The target is a bacterial transcriptional regulator of the TetR/AcrR family.

Target sequence: MSSREVMGRAMDEPRRRSDGEQTHATILETAMRLASIEGLSSLTIGRLAQEVGVSRSGVFAHFRSKQRLQQETIAAAQEVFEREVLGPGLDAPEGLAQLEGFCEAYLSYVERGVFPGGCFFAQLLAEFDGPDGPIHDEVATFQQGGVALLEGLITTAQQQGELDAGVDPGQLAFELYAALELANYFSTLHRDPAIVDRGRTAVQATIANARPAASTPQADATGPTNTV

Starting minibinder sequence: MKELEKKILKLIKKFAKSDKSSSQLSKLIRDIAKVIKEFLKIRKKEEVIEEIEEVIEELEENKEKFGLDPADEFFIIFYLRYALRKLRE

Co-folded model of the target and the binder:
């Protein structure tokens, strides 16, 4: 059975998810919003039941444990990040344009307040950087994936001559990640999306410094100008 | 029937045996994109979608089998999901 046939049927009728599917999705959407503001650790079955307007036993039936709820909330937020950040970056042409596209997509995602508390994964990094456990491991893996993505994009841009071959991809990825994270943190902390523009400036300057050195100046730029 | 899945898994296994550099990861992604494009010329889109879904399932169920570090696995699965999203549009 083809995925197109299933998709076509769902698109052709005014149909709702089953009551269980609608409730499950609504709980996860609410969980992502609350966790971005209050932290994933503060999320409870009771809090969600109140926010969604369903019984505690109803929420429990969907998730069975706080740990399962947390895991599913992370997975749902990862889907959002993939749609809002990673996808738009890959839509750009291969090379430097993709690197710039990912950086801009991330800054836009923060600026638009896709999550009311800022980047969901930045919140998780801060919340789970110390505690040992499966959430720490999952967040560390997600962060490592982001760095690997940036490094790969930098390497591709170097291979195409758009970035200086002598630049260390790991160092540049770290610097770009730092600019993106600080833009998220300060804009969220001060509730001021305009601060994201400082992140854009930092990203642009960091990439500019990584471009190949200008070749020999053109002859028609020979004016006798010297300023100290 | 499973030809696209086999080709993609073969590419992933080749990457796993390489130096796993960022440039090898980028090459892997380009090669997967090329194979998907080639199969779209000769197969129904729905069949291509199904086989990509099976690759994702295989990677998720058999993580230890492929010897991928978690960051590379994350990006490979992300790309496959991105490809699915574009095909479903």
């Amino acid at each position: 059975m083809s995925s197109r046939e299933v998709m076509g049927r769902a698109m052709d009728e005014p149909r709702r998810r089953s009551d269980g599917e609608q409730t499950h999705a609504t709980i996860l959407e609410t969980a992502m919003r609350l966790a971005s503001i209050e932290g994933l650790s503060s999320l409870t079955i009771g809090r969600l039941a109140q926010e969604v307007g369903v019984s505690r036993s109803g929420v429990f039936a969907h998730f069975r444990s706080k740990q399962r709820l947390q895991q599913e909330t992370i997975a749902a937020a990862q889907e959002v990040f993939e749609r809002e950040v990673l996808g738009p970056g890959l839509d750009a042409p291969e090379g430097l344009a993709q690197l710039e596209g990912f950086c801009e997509a991330y800054l836009s995602y923060v600026e638009r307040g896709v999550f009311p508390g800022g980047c969901f994964f930045a919140q998780l990094l801060a919340e789970f950087d110390g505690p040992d456990g499966p959430i720490h491991d999952e967040v560390a893996t997600f962060q490592q994936g982001g760095v690997a993505l940036l490094e790969g994009l930098i390497t591709t841009a170097q291979q195409q001559g758009e970035l200086d071959a002598g630049v260390d991809p790991g160092q540049l990825a770290f610097e770009l990640y730092a600019a993106l994270e600080l833009a998220n943190y300060f804009s969220t902390l001060h509730r001021d999306p305009a601060i994201v523009d400082r992140g854009r400036t930092a990203v642009q300057a960091t990439i500019a410094n990584a471009r190949p050195a200008a070749s020999t100046p053109q002859a028609d730029a020979t004016g006798p100008t010297n300023t100290v | 029937m499973k030809e696209l899945e086999k080709k993609i898994l073969k590419l992933i296994k080749k990457f796993a045996k390489s130096d796993k550099s960022s440039s090898q990861l980028s090459k892997l992604i380009r090669d997967i994109a090329k194979v998907i494009k080639e199969f779209l010329k000769i197969r129904k889109k729905e069949e291509v979608i199904e086989e990509i879904e099976e690759v994702i399932e295989e990677l998720e169920e058999n993580k230890e089998k492929f010897g991928l570090d978690p960051a590379d696995e994350f990006f490979i699965i992300f790309y496959l999901r991105y490809a699915l999203r574009k095909l479903r549009e």

Every structure and every effect on binding described here is a computational prediction rather than a measurement.

## Mutant 1

The Phe78→Ile change in the binder is predicted to boost affinity for the target. The starting design has no reliable docked structure, so we cannot say what Phe78 touches. Ile78, in binder helix 4, rests against the target's Glu82 and Leu86. A compact, branched hydrocarbon plausibly fits this spot better than an aromatic ring. This mutant becomes the template, the best design so far, on which further changes are made.

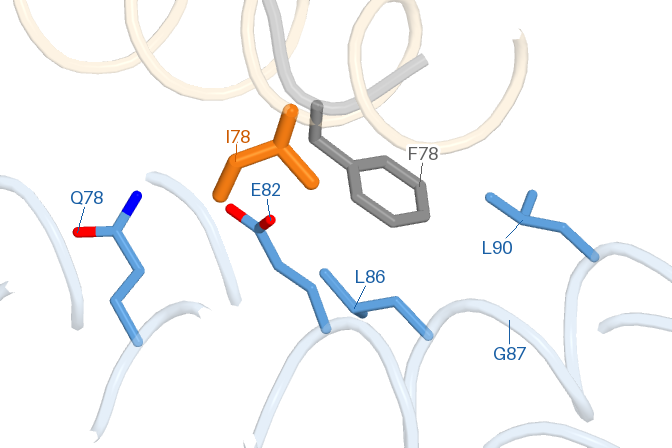
Phe78→Ile near target Glu82 and Leu86, with the old side chain in gray, the new one in orange and target residues in blue. Dashes in these pictures mark polar contacts in a single prediction; some don't hold up in repeat predictions, and the text doesn't count them.

## Mutant 2

Predicted affinity following Leu25→Gln/Ser26→Asn turns out higher. Both positions lie in binder helix 2. Gln25, like the leucine, only grazes target Ala148. Asn26 does what the serine does, lying against target Gly152 and hydrogen bonding to its backbone and to target Thr156.

Elsewhere, binder Ser22 moves from target Glu151 to Thr155, binder Phe74 gains target Gly145, and binder Arg30 loses target Glu94 and Thr156. These rearrangements offer no clear explanation for the gain. Both changes enter the template.

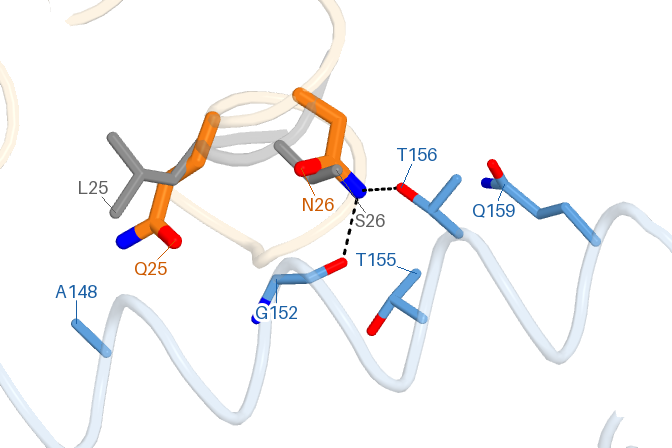
Leu25→Gln/Ser26→Asn beside target Ala148, Gly152 and Thr156.

## Mutant 3

For Tyr79→Ile/Arg81→Tyr, computed affinity is far lower than the template's. In the template's helix 4, Tyr79 lies on the target's Leu90 and Leu149, and Arg81 forms a salt bridge with target Glu82. The mutant cannot be docked reliably. Isoleucine may be too short to cover the leucines, and tyrosine has no positive charge to offer the glutamate. Either loss could be responsible, and the template stands.

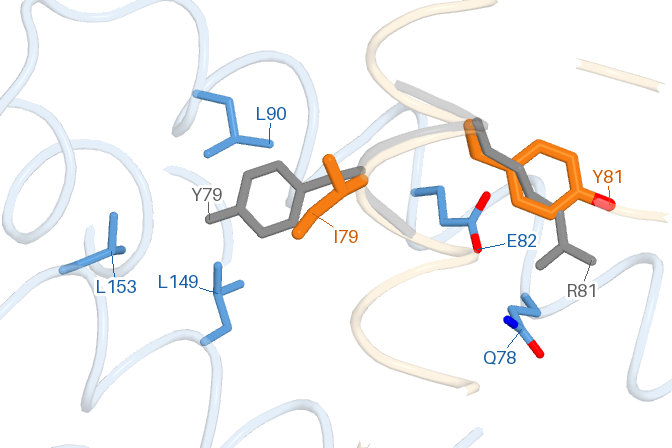
Tyr79→Ile/Arg81→Tyr laid onto the template's pose, near target Glu82, Leu90 and Leu149.

## Mutant 4

Consider Ser23→Glu/Ala71→Gly/Glu73→Tyr/Phe74→Met. Relative to the template, predicted affinity is raised. In binder helix 2, Glu23 gives up the serine's hydrogen bond to target Gln159 and only brushes that residue and Thr155.

In helix 4, Ala71 leans on target Gln144, whereas Gly71 scarcely meets the surface. Tyr73 reaches target Thr141, where the glutamate has no lasting contact. Met74 keeps the phenylalanine's contacts with target Thr141, Phe142 and Gly145, but not Gln78. Binder Phe75 gains target Ala148 and Leu149, while binder Ile78 leaves target Glu82. Helix 4 may be settling more snugly, though no single change can take the credit. The template adopts all four.

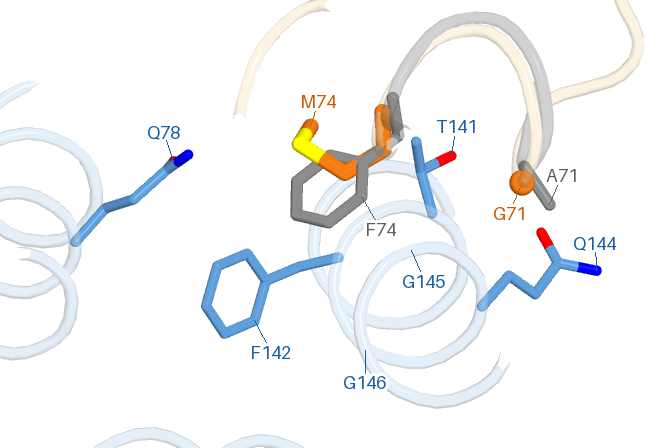
Ala71→Gly and Phe74→Met near target Thr141, Phe142, Gln144 and Gly145.

## Mutant 5

If Lys20→Gly/Ile42→Lys/Arg43→Gln/Met74→Trp is made, binding is predicted to be poorer. Binder loop positions 20 and 43 and helix 2 position 42 stay clear of the target before and after. Trp74 touches target Gln78 and Thr141 but loses the methionine's hold on Phe142 and Gly145.

The binder shifts: its Tyr73 leaves target Thr141 and its Phe75 leaves target Ala148, although its Arg85 gains a salt bridge with target Glu82. Tryptophan's bulk is a reasonable suspect, but the remote changes could affect the fold. We keep the template.

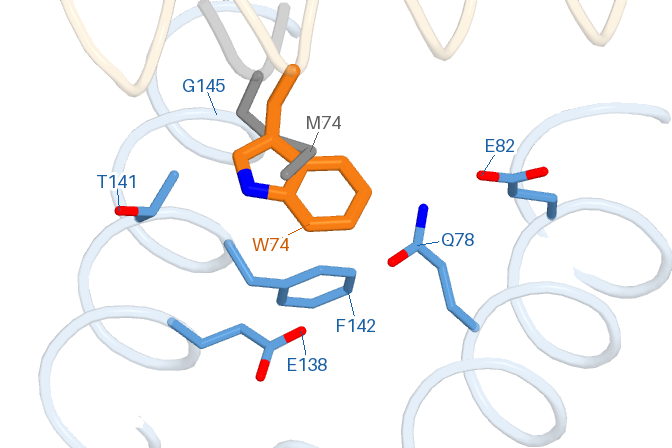
Met74→Trp near target Gln78, Thr141, Phe142 and Gly145.

## Mutant 6

In the calculations, Ser22→Pro/Gln24→Lys/Met74→Trp/Arg81→Lys appears to compromise binding. Binder Pro22 adds target Glu151 to the serine's contact with Thr155, and position 24 remains out of contact. Binder Lys81 preserves the salt bridge to target Glu82 but lacks the arginine's packing against it.

This time Trp74 touches target Leu86, Phe142 and Gly145, giving up Thr141. Binder Tyr73 again loses target Thr141, which suggests that the large indole displaces its neighbor, though tryptophan is not tested alone. The template is retained.

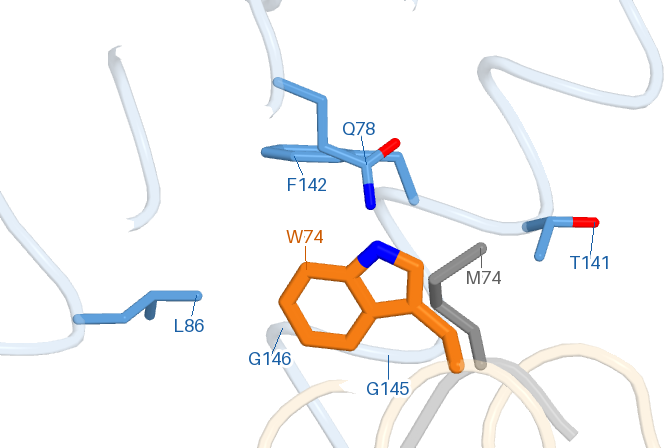
Met74→Trp near target Leu86, Thr141, Phe142 and Gly145.

## Mutant 7

The Gly71→Ala change is predicted to compromise affinity severely. Binder Gly71 skims target Gln144, Gly145 and Ala148, and the alanine just as lightly skims Thr141, Gln144 and Gly145. Yet the binder moves, its Tyr73 losing target Thr141 and its Phe75 losing target Ala148.

Here a lone change shows how much a methyl group can matter. Earlier templates carry Ala71, so the inference is that the present arrangement of helix 4 needs the close approach that glycine allows. Gly71 stays in the template.

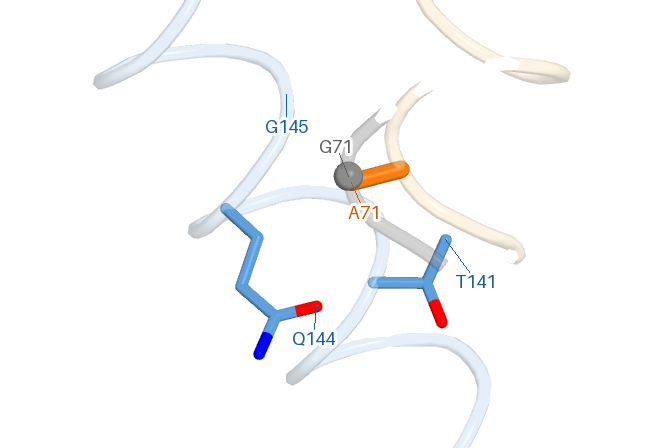
Gly71→Ala beside target Thr141, Gln144 and Gly145.

## Mutant 8

Modelled affinity following Asn26→Ser/Glu54→Gln/Glu60→Ile/Met74→Arg turns out much lower. No dependable complex emerges. In the template, Asn26 hydrogen bonds to target Gly152 and Thr156, but serine makes those same bonds in an earlier design. Glu54 and Glu60, in binder helix 3, do not engage the target.

Suspicion therefore falls on Arg74, which would put a charge where methionine covers the uncharged target residues Thr141, Phe142 and Gly145. The other changes may contribute, and none is kept.

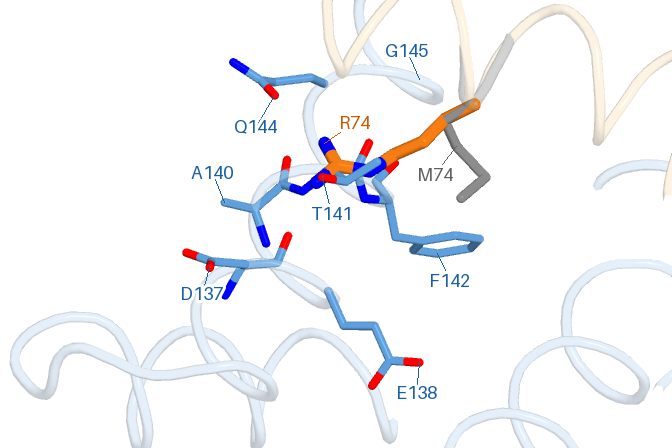
Met74→Arg laid onto the template's pose, near target Thr141, Phe142 and Gly145.

## Mutant 9

With Tyr73→Met/Arg81→Leu, expected affinity is far below the template's. The model finds no trustworthy placement for the binder. The changes remove the ring that rests on target Thr141 and the arginine that pairs with target Glu82. Leucine cannot form a salt bridge, so, as in mutant 3, a lost charge may be part of the cause. The template is unchanged.

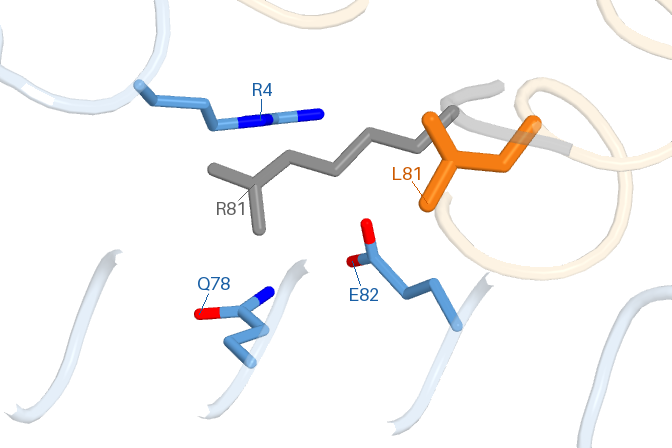
Arg81→Leu near target Gln78 and Glu82.

## Mutant 10

Consider Glu46→Lys/Pro70→Lys. Predicted affinity is sharply lowered, and the binder's position becomes uncertain. The template's Glu46, in helix 3, has no persistent target contact, while its Pro70, early in helix 4, sits against target Thr141. Proline's rigid ring may both start the helix and supply a compact contact, roles that a long, flexible lysine would fill poorly. The charge reversal at position 46 could also matter. Neither change is carried forward.

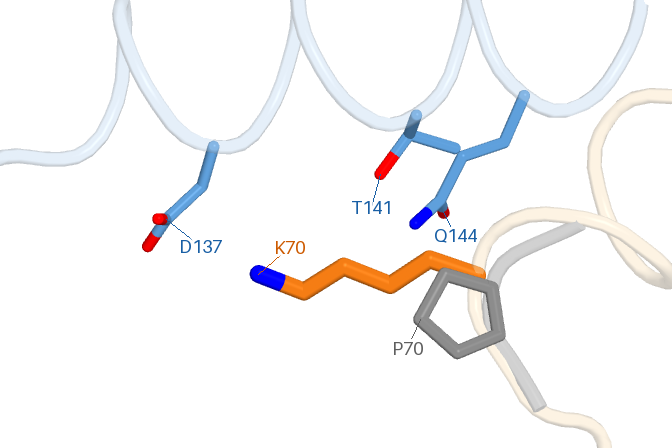
Pro70→Lys near target Asp137, Thr141 and Gln144.

## Mutant 11

If Ser22→Tyr/Lys86→Ser is made, computed binding is much poorer. The mutant has no convincing bound structure. In the template, Ser22 touches target Thr155, and Lys86, late in helix 4, forms a salt bridge with target Asp91. Serine cannot replace that charge, and tyrosine may crowd a site that accommodates the smaller serine and proline. We cannot separate these effects, and the template stays.

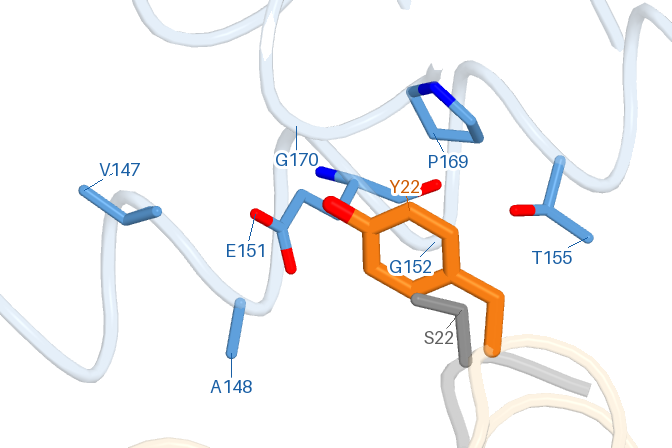
Ser22→Tyr laid onto the template's pose, near target Glu151, Gly152 and Thr155.

## Mutant 12

According to the predictions, Ser22→Pro/Phe75→Val boosts binding greatly. Binder Pro22 keeps the serine's contact with target Thr155. Binder Val75 holds the phenylalanine's contacts with target Ala148 and Leu149 and adds Gly145. Binder Pro70 also gains target Gln144, and binder Arg85 forms a salt bridge with target Glu82.

A smaller hydrophobic side chain plausibly lets helix 4 nestle against the target's glycine and alanine. Proline may also stabilize the start of helix 2, although it appears in mutant 6 too, where affinity is predicted to fall. Neither change is isolated, and the pair joins the template.

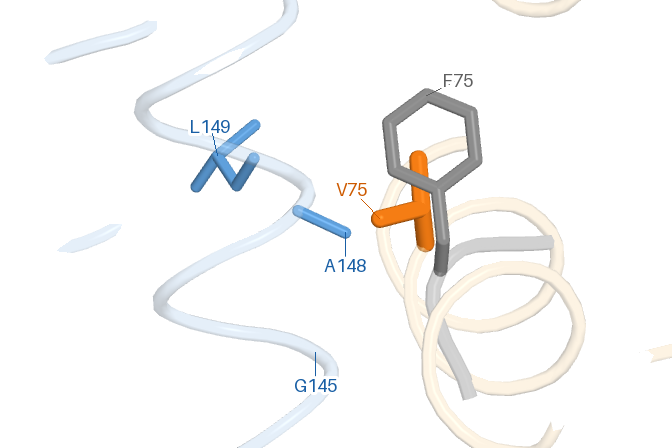
Phe75→Val beside target Gly145, Ala148 and Leu149.

## Mutant 13

The Tyr79→Leu/Arg81→Tyr changes are predicted to compromise affinity heavily. As in mutant 3, no reliable docking results. The binder gives up both the tyrosine ring on target Leu90 and Leu149 and the arginine's salt bridge to target Glu82. Since both mutants carry Tyr81, we cannot tell whether an aliphatic residue at position 79 would be tolerated alone. The template remains as it is.

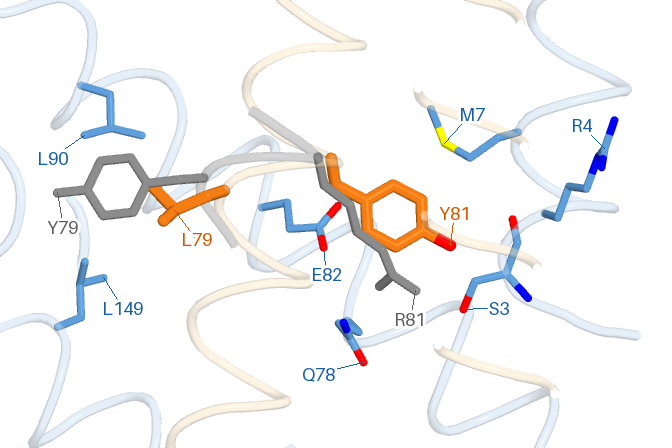
Tyr79→Leu/Arg81→Tyr near target Glu82, Leu90 and Leu149.

## Mutant 14

Computed affinity following Gly71→Tyr turns out far lower. Binder Tyr71 presses on target Gln144 and Ala148, which the glycine only skims, and binder Ile78 regains target Glu82. However, the binder's Pro22, Pro70 and Val75 lose target Thr155, Gln144 and Ala148, respectively.

A residue can gain contacts at the expense of the interface around it. Together with mutant 7, this suggests that a side chain here wedges the helices apart. The template keeps Gly71.

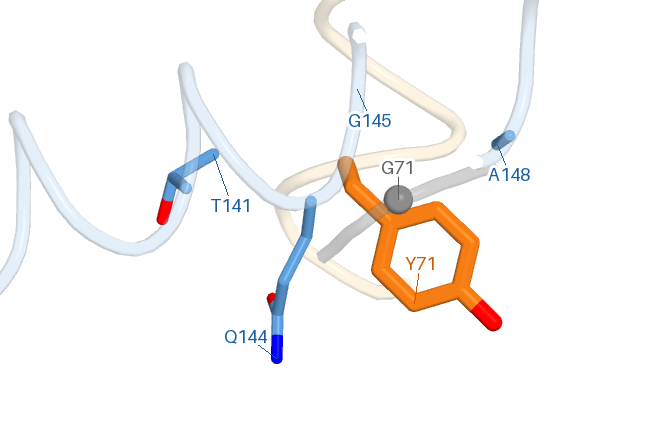
Gly71→Tyr near target Gln144, Gly145 and Ala148.

## Mutant 15

For Val35→Ala/Lys45→Arg/Gly67→Asn/Asp72→Asn, predicted affinity is higher than the template's. Binder positions 35 (helix 2), 45 (helix 3) and 67 (a loop) have no sustained target contact with either residue. Asn72, in helix 4, just brushes target Ala148, while the aspartate makes no lasting contact.

Binder Gln25 gains a hydrogen bond to the backbone of target Ala148. The benefit may be indirect, since the changed residues' own contacts do little to explain it. This mutant becomes the template.

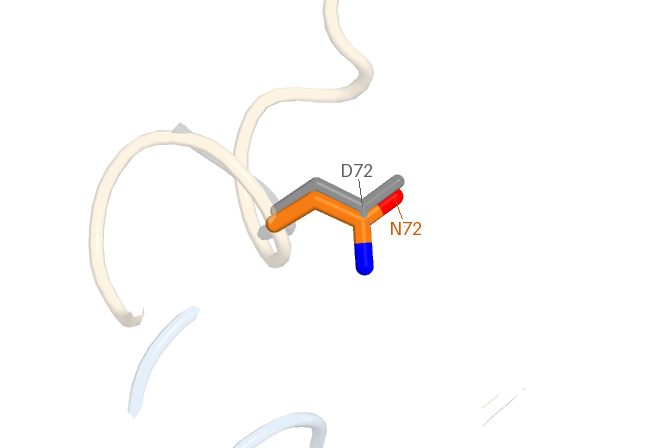
Asp72→Asn, with no target residue close enough to be drawn.

## The resulting design

Mutant 15 is the best design overall. It is predicted to bind far better than the starting design, with a confidently modelled interface.

Final sequence: MKELEKKILKLIKKFAKSDKSPEQQNKLIRDIAKAIKEFLKIRKREEVIEEIEEVIEELEENKEKFNLDPGNYMVIIIYLRYALRKLRE

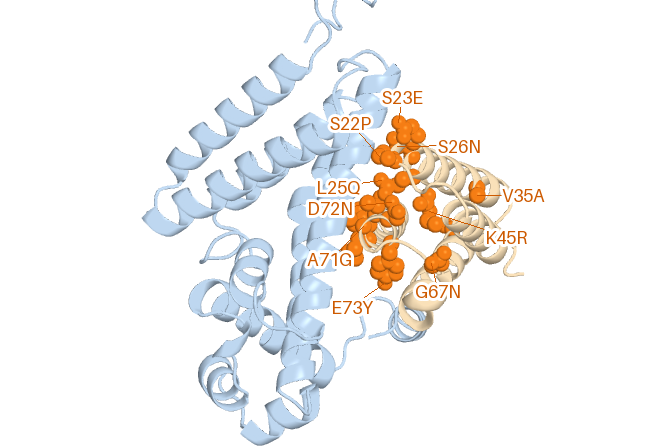
The whole final complex, with the target in pale blue, the binder in pale orange and side chains that differ from the start as orange spheres.

## What this target wants

The predictions favor a binder that lays helix 4 closely along the target. Facing target Thr141 through Leu149, they favor glycine at binder position 71, with compact Pro70, aromatic Tyr73, flexible Met74 and small, hydrophobic Val75 around it. Farther along, binder Ile78 meets target Leu86, and binder Tyr79 covers target Leu90 and Leu149. Binder Tyr82 lies on target Gly87 and Leu90, hydrogen bonding to the Leu90 backbone and to Asp91.

The target's acidic residues are matched by positive charges: binder Arg81 pairs with target Glu79 and Glu82, and binder Lys86 with target Asp91. Helix 2 supplies a further foothold. Its Pro22 and Glu23 rest on target Thr155, while its polar Gln25 and Asn26 hydrogen bond to the backbone of target Ala148 and Gly152, respectively, with Asn26 also reaching Thr156.

The clearest predicted liability is a side chain at binder position 71, even alanine's. Evidence from combined changes, which is less certain, also argues against tryptophan or arginine at 74, tyrosine at 22, replacing Pro70, Tyr73 or Tyr79, and removing the positive charge at 81 or 86. Overall, the predictions favor close fit and complementary charge over added bulk.